Designing an antibody against a type 11 methyltransferase

How does an antibody hold a surface made largely of polar loops? This site, on a type 11 methyltransferase from Thermodesulfobacteriota, mixes acidic and basic side chains with histidines, aromatic rings and exposed backbone. Polar groups give up water on binding, so each new contact has a price.

Target sequence: MGFYYWYSTITGHFKKSNIEKWFRGIGKETLKMLGIKKGQNLLDFGAGMGYYSLLAAQISQTGKVYAIDRDRSCLKNIKKIAHKEGIKNIEVINAQGEIFLPFKDGVIDVVLLYDVLHSHYFTPNKRIKLLKEIYRISKHEGLISVYPKHMDLEEIKKDMKMANFCLVEELALTVIHDNSLIKDRVLNFKKY

Starting antibody Fv: VH: EVQLLESGGGLVQPGGSLRLSCAASGFEVGDQDLSWVRQAPGKGLEWVSAIMWDATDIYYADSVKGRFTISRDNSKNTLYLQMNSLRAEDTAVYYCAKRGYKEPRFEFWGQGTLVTVSS VL: DIQMTQSPSSLSASVGDRVTITCRASQSILSNLNWYQQKPGKAPKLLIYAASTLQSGVPSRFSGSGSGTDFTLTISSLQPEDFATYYCQQIKYGVTTFGQGTKVEIK

Computed backbone of the complex, before any changes:
């Protein structure tokens, strides 16, 4: 029984060949192209179905991966899958209503903000508050990677700049979105 | 399996009050964005109100602002709509709906409860 | 405030016809548009989200296209169960707007 079997069984997502391809190799390739390395502490904000969190934990190994989401059922599934796959370096965090991240200053190497910042869920004021919290917890030269699906690109660039992040690259990567593999734009920012 | 069941509809006089309930199962109301949508007889869908998962962001359509109050009780897993100062134009079937998280969409709807505002 | 305008308001068609319904937003909503089907006395049913993604369990004869301000729902070969009213929807923050609806009737 492989990774995809437990993912499908626990989440109820059967006969999804794109999810299988993601977990069999494409996902790790994408994360490695982002620069995810052994030993890094990573925050997956809005972890959802765990597409990034679970694989990032396998790459990091000795570092910690934090999967934060407001949806407790998603977090329960991530935890069950991690257990079945022997992943021991992932921690789930249920997001609360307040914009506060339960980390000390400057402890996170990489933050993923994948399809989570869009205006469907965040007023401009709340989005800026979140980005300032991400700035606080990020290490110097920490990576903040943004997948801006459903967002105006200039709006997100403006907000990231207001939160003192510097855009360092735009990449065309294979990402998984709504059970589909697509080549799409990712924006990488750094804290200096 | 997600289910939503509205109740509390009925006949009420203009100026009266009514409280609608939406009992949820298969998810925690405190984790989700929830909405009320209404449909007057023979008319289209009209969004009424939304409460975001953290309950600090609450939105109303201009047509109901100041008269309707959305709320929830997480311990009962129930969404509410308190309707005051009711008018004839508030006559409608009222639906509650669960909004999807990363791909916002009203994937789950209740079957609706009828509110009739008439003398 | 984003206004959603559907066209036509109603149409008559025969089983097997190709049907198209359009939805126009008053400003760009990127691809953040949903389509719903509603039959009399029933709650709306989600057909398509994110402009073109088919909801699980929805027949493949339904498709969606468009981005920005102009969107189209297409039924490639109309079936008897497809006679209903169709609504487009956008969501911004906690606020949503529905189109006024398009009634598809049997000719």
């Amino acid at each position: 029984m492989g990774f995809y079997y437990w993912y499908s069984t626990i989440t109820g997502h059967f006969k999804k060949s794109n999810i299988e391809k993601w977990f069999r190799g494409i996902g790790k390739e994408t994360l490695k192209m982002l620069g995810i390395k052994k030993g890094q502490n990573l925050l997956d904000f809005g972890a959802g179905m765990g597409y990034y969190s679970l694989l990032a934990a396998q790459i990091s190994q000795t570092g910690k991966v934090y999967a934060i989401d407001r949806d407790r059922s998603c977090l329960k599934n991530i935890k069950k899958i991690a257990h079945k796959e022997g992943i021991k370096n992932i921690e789930v965090i249920n997001a609360q209503g307040e914009i506060f991240l339960p980390f000390k200053d400057g402890v996170i190497d990489v933050v993923l903000l994948y399809d989570v910042l869009h205006s469907h869920y965040f007023t401009p004021n709340k989005r800026i508050k979140l980005l300032k919290e991400i700035y606080r917890i990020s290490k110097h030269e920490g990576l903040i990677s943004v997948y801006p699906k459903h967002m105006d690109l200039e709006e997100i660039k403006k907000d990231m700049k207001m939160a003192n992040f510097c855009l360092v690259e735009e990449l065309a990567l294979t990402v998984i979105h709504d059970n589909s593999l697509i080549k799409d734009r990712v924006l990488n920012f750094k804290k200096y | 399996e997600v289910q939503l069941l509205e109740s509390g509809g009925g006949l009420v006089q203009p100026g009266g009050s009514l409280r609608l309930s939406c009992a949820a199962s298969g998810f925690e109301v405190g984790d989700q964005d929830l909405s009320w949508v209404r449909q007057a007889p023979g008319k289209g869908l009209e969004w009424v109100s939304a409460i975001m998962w953290d309950a600090t962001d609450i939105y109303y359509a201009d047509s109901v602002k100041g008269r309707f109050t959305i709320s929830r009780d997480n311990s009962k897993n129930t969404l509410y709509l308190q309707m005051n100062s009711l008018r004839a134009e508030d006559t409608a079937v009222y639906y509650c709906a669960k909004r999807g998280y990363k791909e916002p969409r009203f994937e789950f709807w209740g079957q609706g409860t009828l509110v009739t505002v008439s003398s | 405030d984003i206004q959603m305008t559907q066209s036509p308001s109603s149409l008559s068609a025969s089983v097997g016809d190709r049907v198209t319904i359009t939805c126009r937003a008053s400003q760009s909503i990127l691809s953040n548009l949903n389509w719903y089907q509603q039959k009399p006395g029933k709650a709306p049913k989600l057909l398509i989200y994110a402009a073109s993604t088919l909801q699980s369990g929805v027949p493949s004869r339904f498709s969606g296209s468009g981005s920005g301000t102009d969107f189209t729902l297409t039924i490639s070969s109309l079936q008897p169960e497809d006679f209903a009213t169709y609504y487009c929807q956008q969501i911004k923050y906690g606020v949503t707007t529905f189109g006024q609806g398009t009634k598809v009737e049997i000719k």

All structures and binding effects here are computed, not measured. HC and LC mark the antibody's heavy and light chains, each numbered sequentially, and residues without either label belong to the target. The baseline is the best design so far.

1. The LC p.Tyr93Phe variant is predicted to be a worse binder than the baseline. In CDR-L3, LC Tyr93 shares a backbone hydrogen bond with Ser119 and lies against Ser119, Phe122, Thr123 and Pro124. Phenylalanine lacks only the hydroxyl, but the variant yields no reliable bound structure, so the cause is unclear. Tyrosine stays.

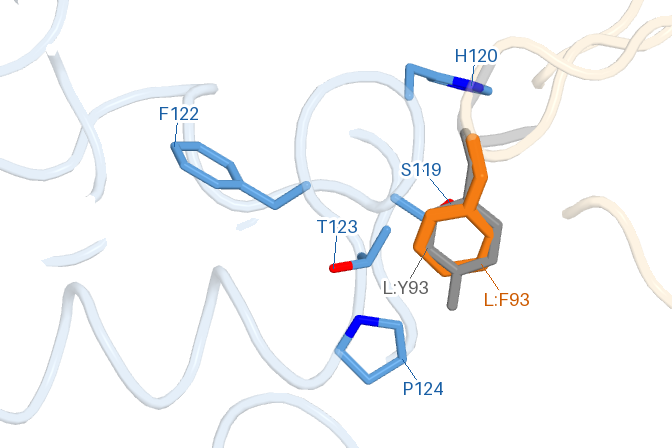
LC p.Tyr93Phe with Ser119, Phe122, Thr123 and Pro124, showing the old side chain in gray, the new in orange and target residues in blue. In every panel, a dashed line is a polar contact in that particular model; some don't hold up in repeat predictions, and the text doesn't count them.

2. Carrying HC p.Arg99Leu, the modelled complex appears more stable than the baseline. This CDR-H3 arginine rests against His120 and hydrogen-bonds to its backbone; leucine keeps only the packing. HC Met52 gains contact with His120, while LC Ile91 and LC Tyr93 lose backbone hydrogen bonds. Arginine's bulky, strongly hydrated tip may cost more than its bond repays. The mutation enters the baseline.

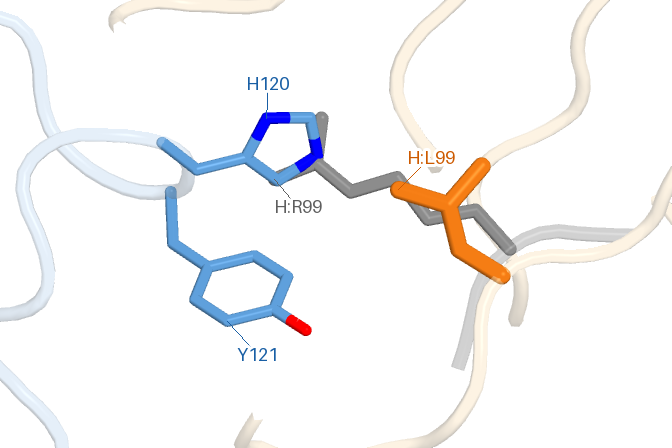
HC p.Arg99Leu with target His120 and Tyr121.

3. Between the baseline and the HC p.Tyr101Lys variant, the better predicted binder is the baseline, by a wide margin. HC Tyr101, in CDR-H3, hydrogen-bonds to Asp69 and packs against Asp69 and Arg70. Lysine might seem a natural partner for aspartate, but it gives up the ring and could bring positive charge near Arg70. That explanation is tentative, because the variant cannot be placed with confidence.

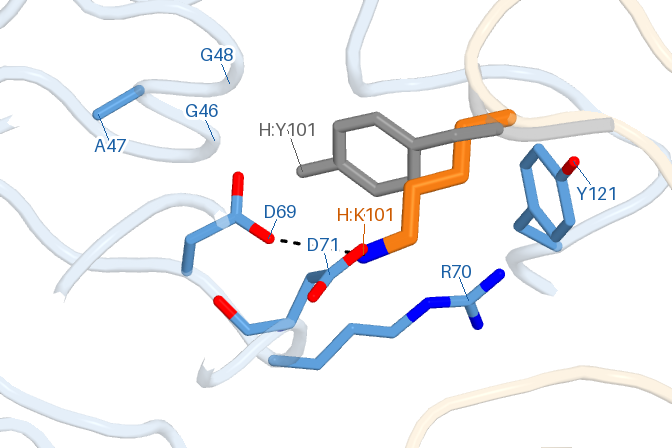
HC p.Tyr101Lys with target Asp69, Arg70, Asp71 and Tyr121.

4. The HC p.Tyr101Gln variant is expected to bind less tightly than the baseline. Glutamine trades tyrosine's contacts with Asp69 and Arg70 for packing and a hydrogen bond at Asp71. A polar contact with a different aspartate seems a poor substitute, and tyrosine is kept.

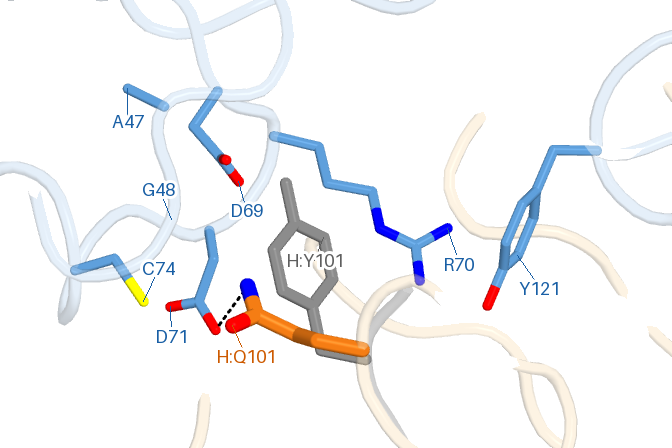
HC p.Tyr101Gln with target Asp69, Arg70 and Asp71.

5. After HC p.Lys102Trp, predicted binding deteriorates sharply. HC Lys102 reaches from CDR-H3 to hydrogen-bond with the backbones of Gly46 and Tyr114, and its own backbone bonds to Tyr121. A slender chain ending in an amine suits backbone carbonyls, whereas a rigid indole probably fits poorly. No dependable structure of the variant is available to confirm this.

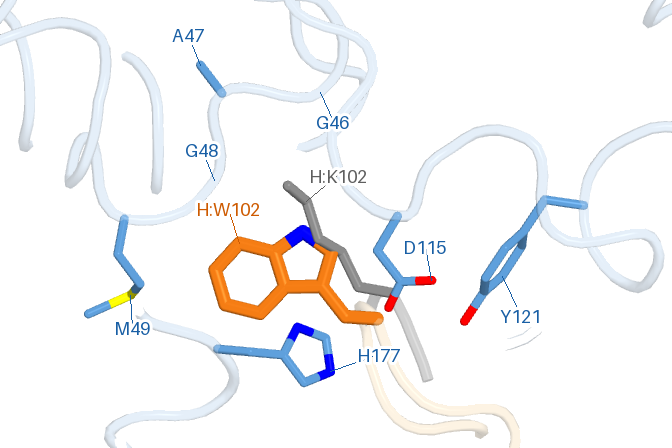
HC p.Lys102Trp with target Gly46, Asp115, Tyr121 and His177.

6. The HC p.Leu99Ala variant is predicted to be about as good a binder as the baseline. Alanine loses leucine's packing on His120 and only grazes Tyr121. HC Met52 also leaves His120, but LC Asn32 gains packing and a hydrogen bond there. The gain in trial 2 may therefore owe more to removing arginine than to adding leucine. The baseline is unchanged.

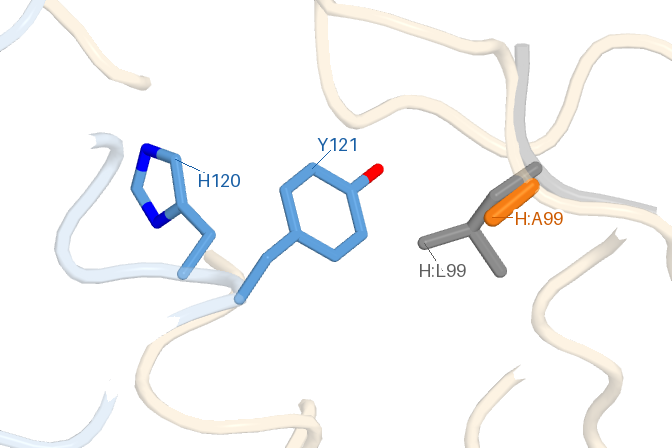
HC p.Leu99Ala with target His120 and Tyr121.

7. With HC p.Trp53Tyr, the computed complex appears about as stable as the baseline. The CDR-H2 tryptophan covers Arg70, Ala95, Gln96 and Gly97, while tyrosine reaches only Arg70. An aromatic face against that arginine may be sufficient, with the wider footprint adding little. Tryptophan is retained.

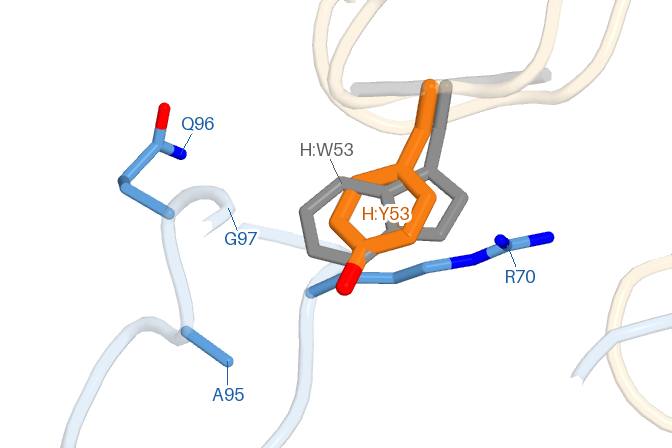
HC p.Trp53Tyr with target Arg70, Ala95, Gln96 and Gly97.

8. Of the baseline and the HC p.Tyr101Ser variant, the baseline is the better predicted binder. Serine makes a hydrogen bond to Tyr121 through its backbone, but the contacts with Asp69 and Arg70 disappear. A hydroxyl evidently needs the reach of the ring to serve here.

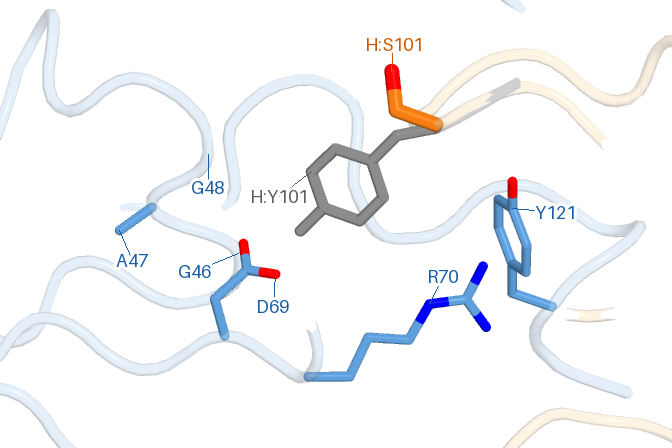
HC p.Tyr101Ser with target Asp69, Arg70 and Tyr121.

9. The HC p.Tyr101His variant binds less tightly than the baseline in the model. Histidine merely brushes Gly48, Asp69, Asp71 and Tyr121, and the hydrogen bond to Asp69 is lost. Aromatic character alone seems insufficient: tyrosine probably succeeds by combining a broad ring with a donor at the right distance.

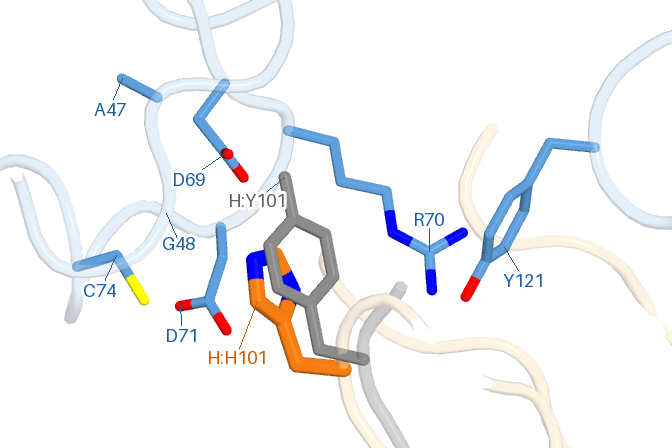
HC p.Tyr101His with target Gly48, Asp69, Asp71 and Tyr121.

10. Following LC p.Asn32Asp, predicted binding improves. In CDR-L1, asparagine packs on His150 and hydrogen-bonds to both its side chain and its backbone; aspartate keeps only the side-chain bond. A carboxylate may make that bond stronger, particularly if the histidine is protonated. HC Glu103 also draws away from the like charge of Asp178, though it loses packing on His177. The mutation joins the baseline.

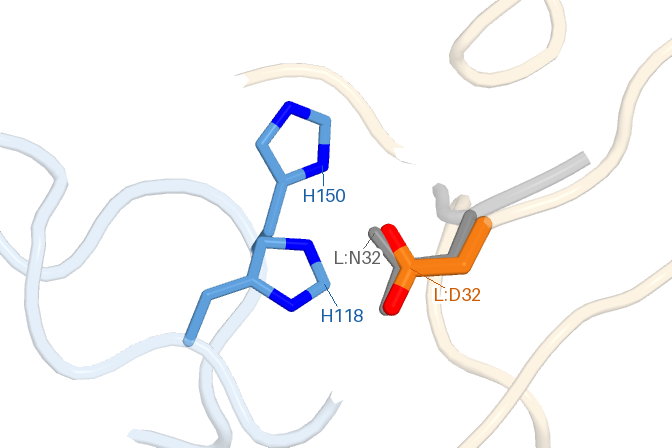
LC p.Asn32Asp with target His118 and His150.

11. The HC p.Leu99Lys variant is expected to bind about as well as the baseline. Lysine hardly contacts His120, where leucine packs, while HC Tyr101 gains packing on Tyr121. Since lysine is tolerated, positive charge alone is unlikely to explain arginine's disadvantage; the size or shape of its guanidinium group may matter more. Leucine remains.

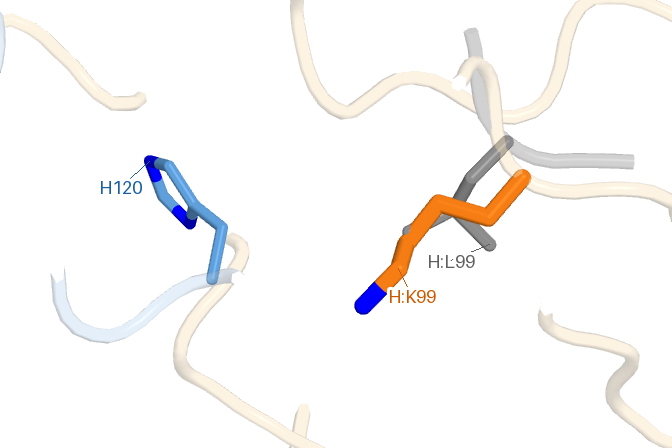
HC p.Leu99Lys with target His120.

12. Carrying LC p.Tyr49Ser, the modelled complex appears far more stable than the baseline. This framework tyrosine packs against Asp178 and hydrogen-bonds to it, whereas serine has no lasting contact with the target. HC Lys102 gains packing on Asp115 and His118, although HC Glu103 again approaches Asp178. Removing the ring may let CDR-H3 settle more closely, which would outweigh the lost bond. The mutation is carried forward.

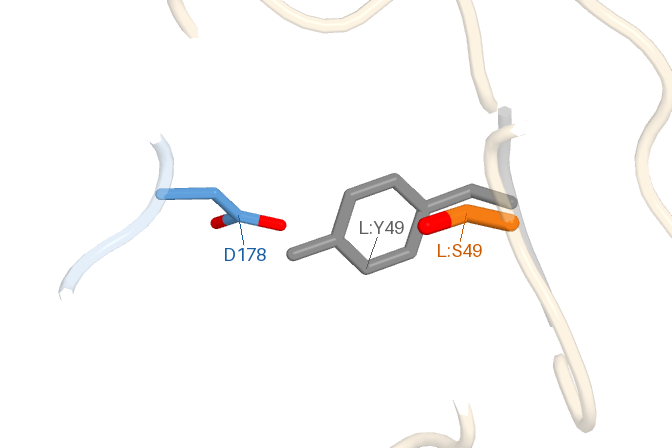
LC p.Tyr49Ser with target Asp178.

13. Comparing the baseline with the HC p.Lys102Thr variant, the prediction favors the baseline. Threonine still touches Asp115, and its backbone bonds to His118, but lysine's hydrogen bonds to the Gly46 and Tyr114 backbones are gone. Together with the tryptophan result, this suggests a need for a long, narrow, positively charged donor.

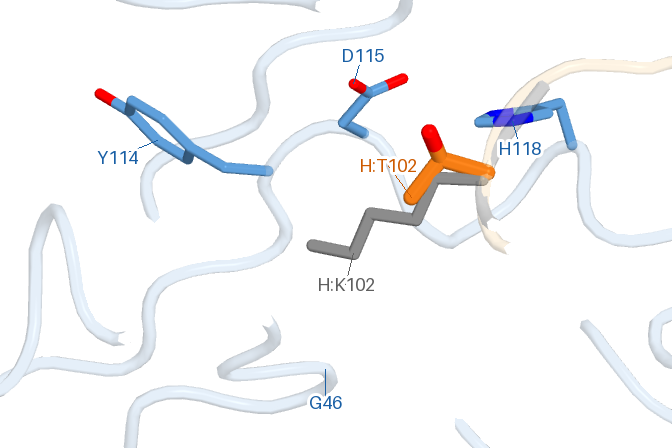
HC p.Lys102Thr with target Gly46, Tyr114, Asp115 and His118.

14. The HC p.Pro104Ser variant is predicted to bind much less tightly than the baseline. This CDR-H3 proline packs against His120 and His150, while serine touches only His120. HC Lys102 also loses its packing on His118, and HC Glu103 its hydrogen bond to His177. Proline restricts backbone rotation, so it probably holds these neighbors in position as well.

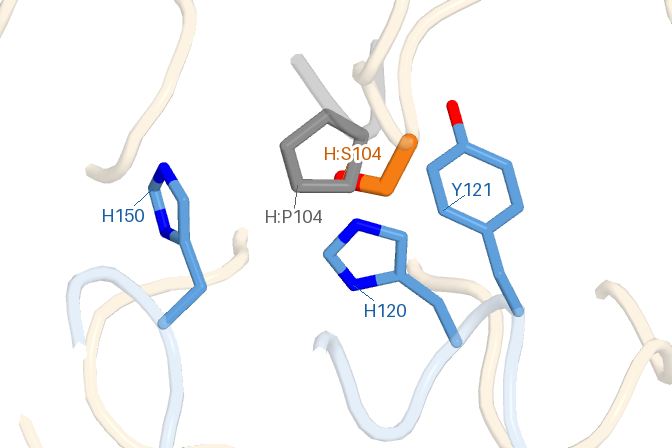
HC p.Pro104Ser with target His120, Tyr121 and His150.

The best design overall combines HC p.Arg99Leu with LC p.Asn32Asp + p.Tyr49Ser. It is predicted to bind far better than the starting antibody, and its interface is modelled with confidence.

Final sequence: VH: EVQLLESGGGLVQPGGSLRLSCAASGFEVGDQDLSWVRQAPGKGLEWVSAIMWDATDIYYADSVKGRFTISRDNSKNTLYLQMNSLRAEDTAVYYCAKLGYKEPRFEFWGQGTLVTVSS VL: DIQMTQSPSSLSASVGDRVTITCRASQSILSDLNWYQQKPGKAPKLLISAASTLQSGVPSRFSGSGSGTDFTLTISSLQPEDFATYYCQQIKYGVTTFGQGTKVEIK

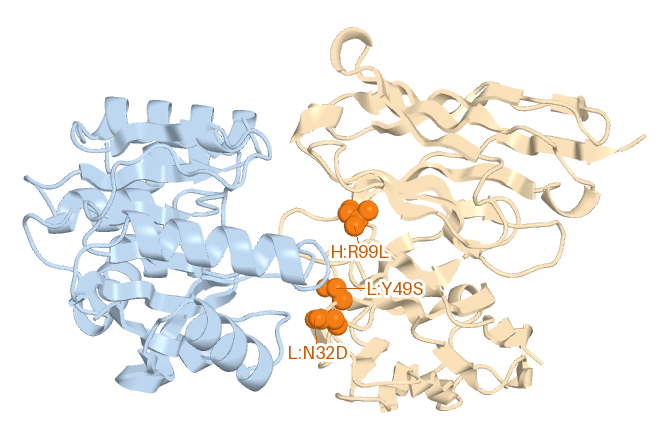
The final complex, with the target in pale blue, the antibody in pale orange and side chains that differ from the start as orange spheres.

What does this target want? The predictions favor an interface centered on CDR-H3: HC Tyr101 against Asp69, HC Lys102 reaching the Gly46 and Tyr114 backbones, and HC Pro104 against His120 and His150. They also favor an acidic LC Asp32 beside those histidines, tyrosine at LC 93, and a small side chain at LC 49. HC 99 accepts leucine, alanine or lysine, and HC 53 accepts tryptophan or tyrosine. Around this core, the final model has salt bridges from HC Asp31 to Arg72, HC Asp33 to Arg70, HC Asp54 and HC Asp57 to Lys126, and HC Arg105 to Asp178, although no trial tests them.

The predictions argue against arginine at HC 99, tyrosine at LC 49, phenylalanine at LC 93, bulky or short replacements at HC 102, and giving up HC Tyr101 or HC Pro104. They also caution against keeping a residue merely because it makes a hydrogen bond, since each retained mutation gives one up at the step where it enters.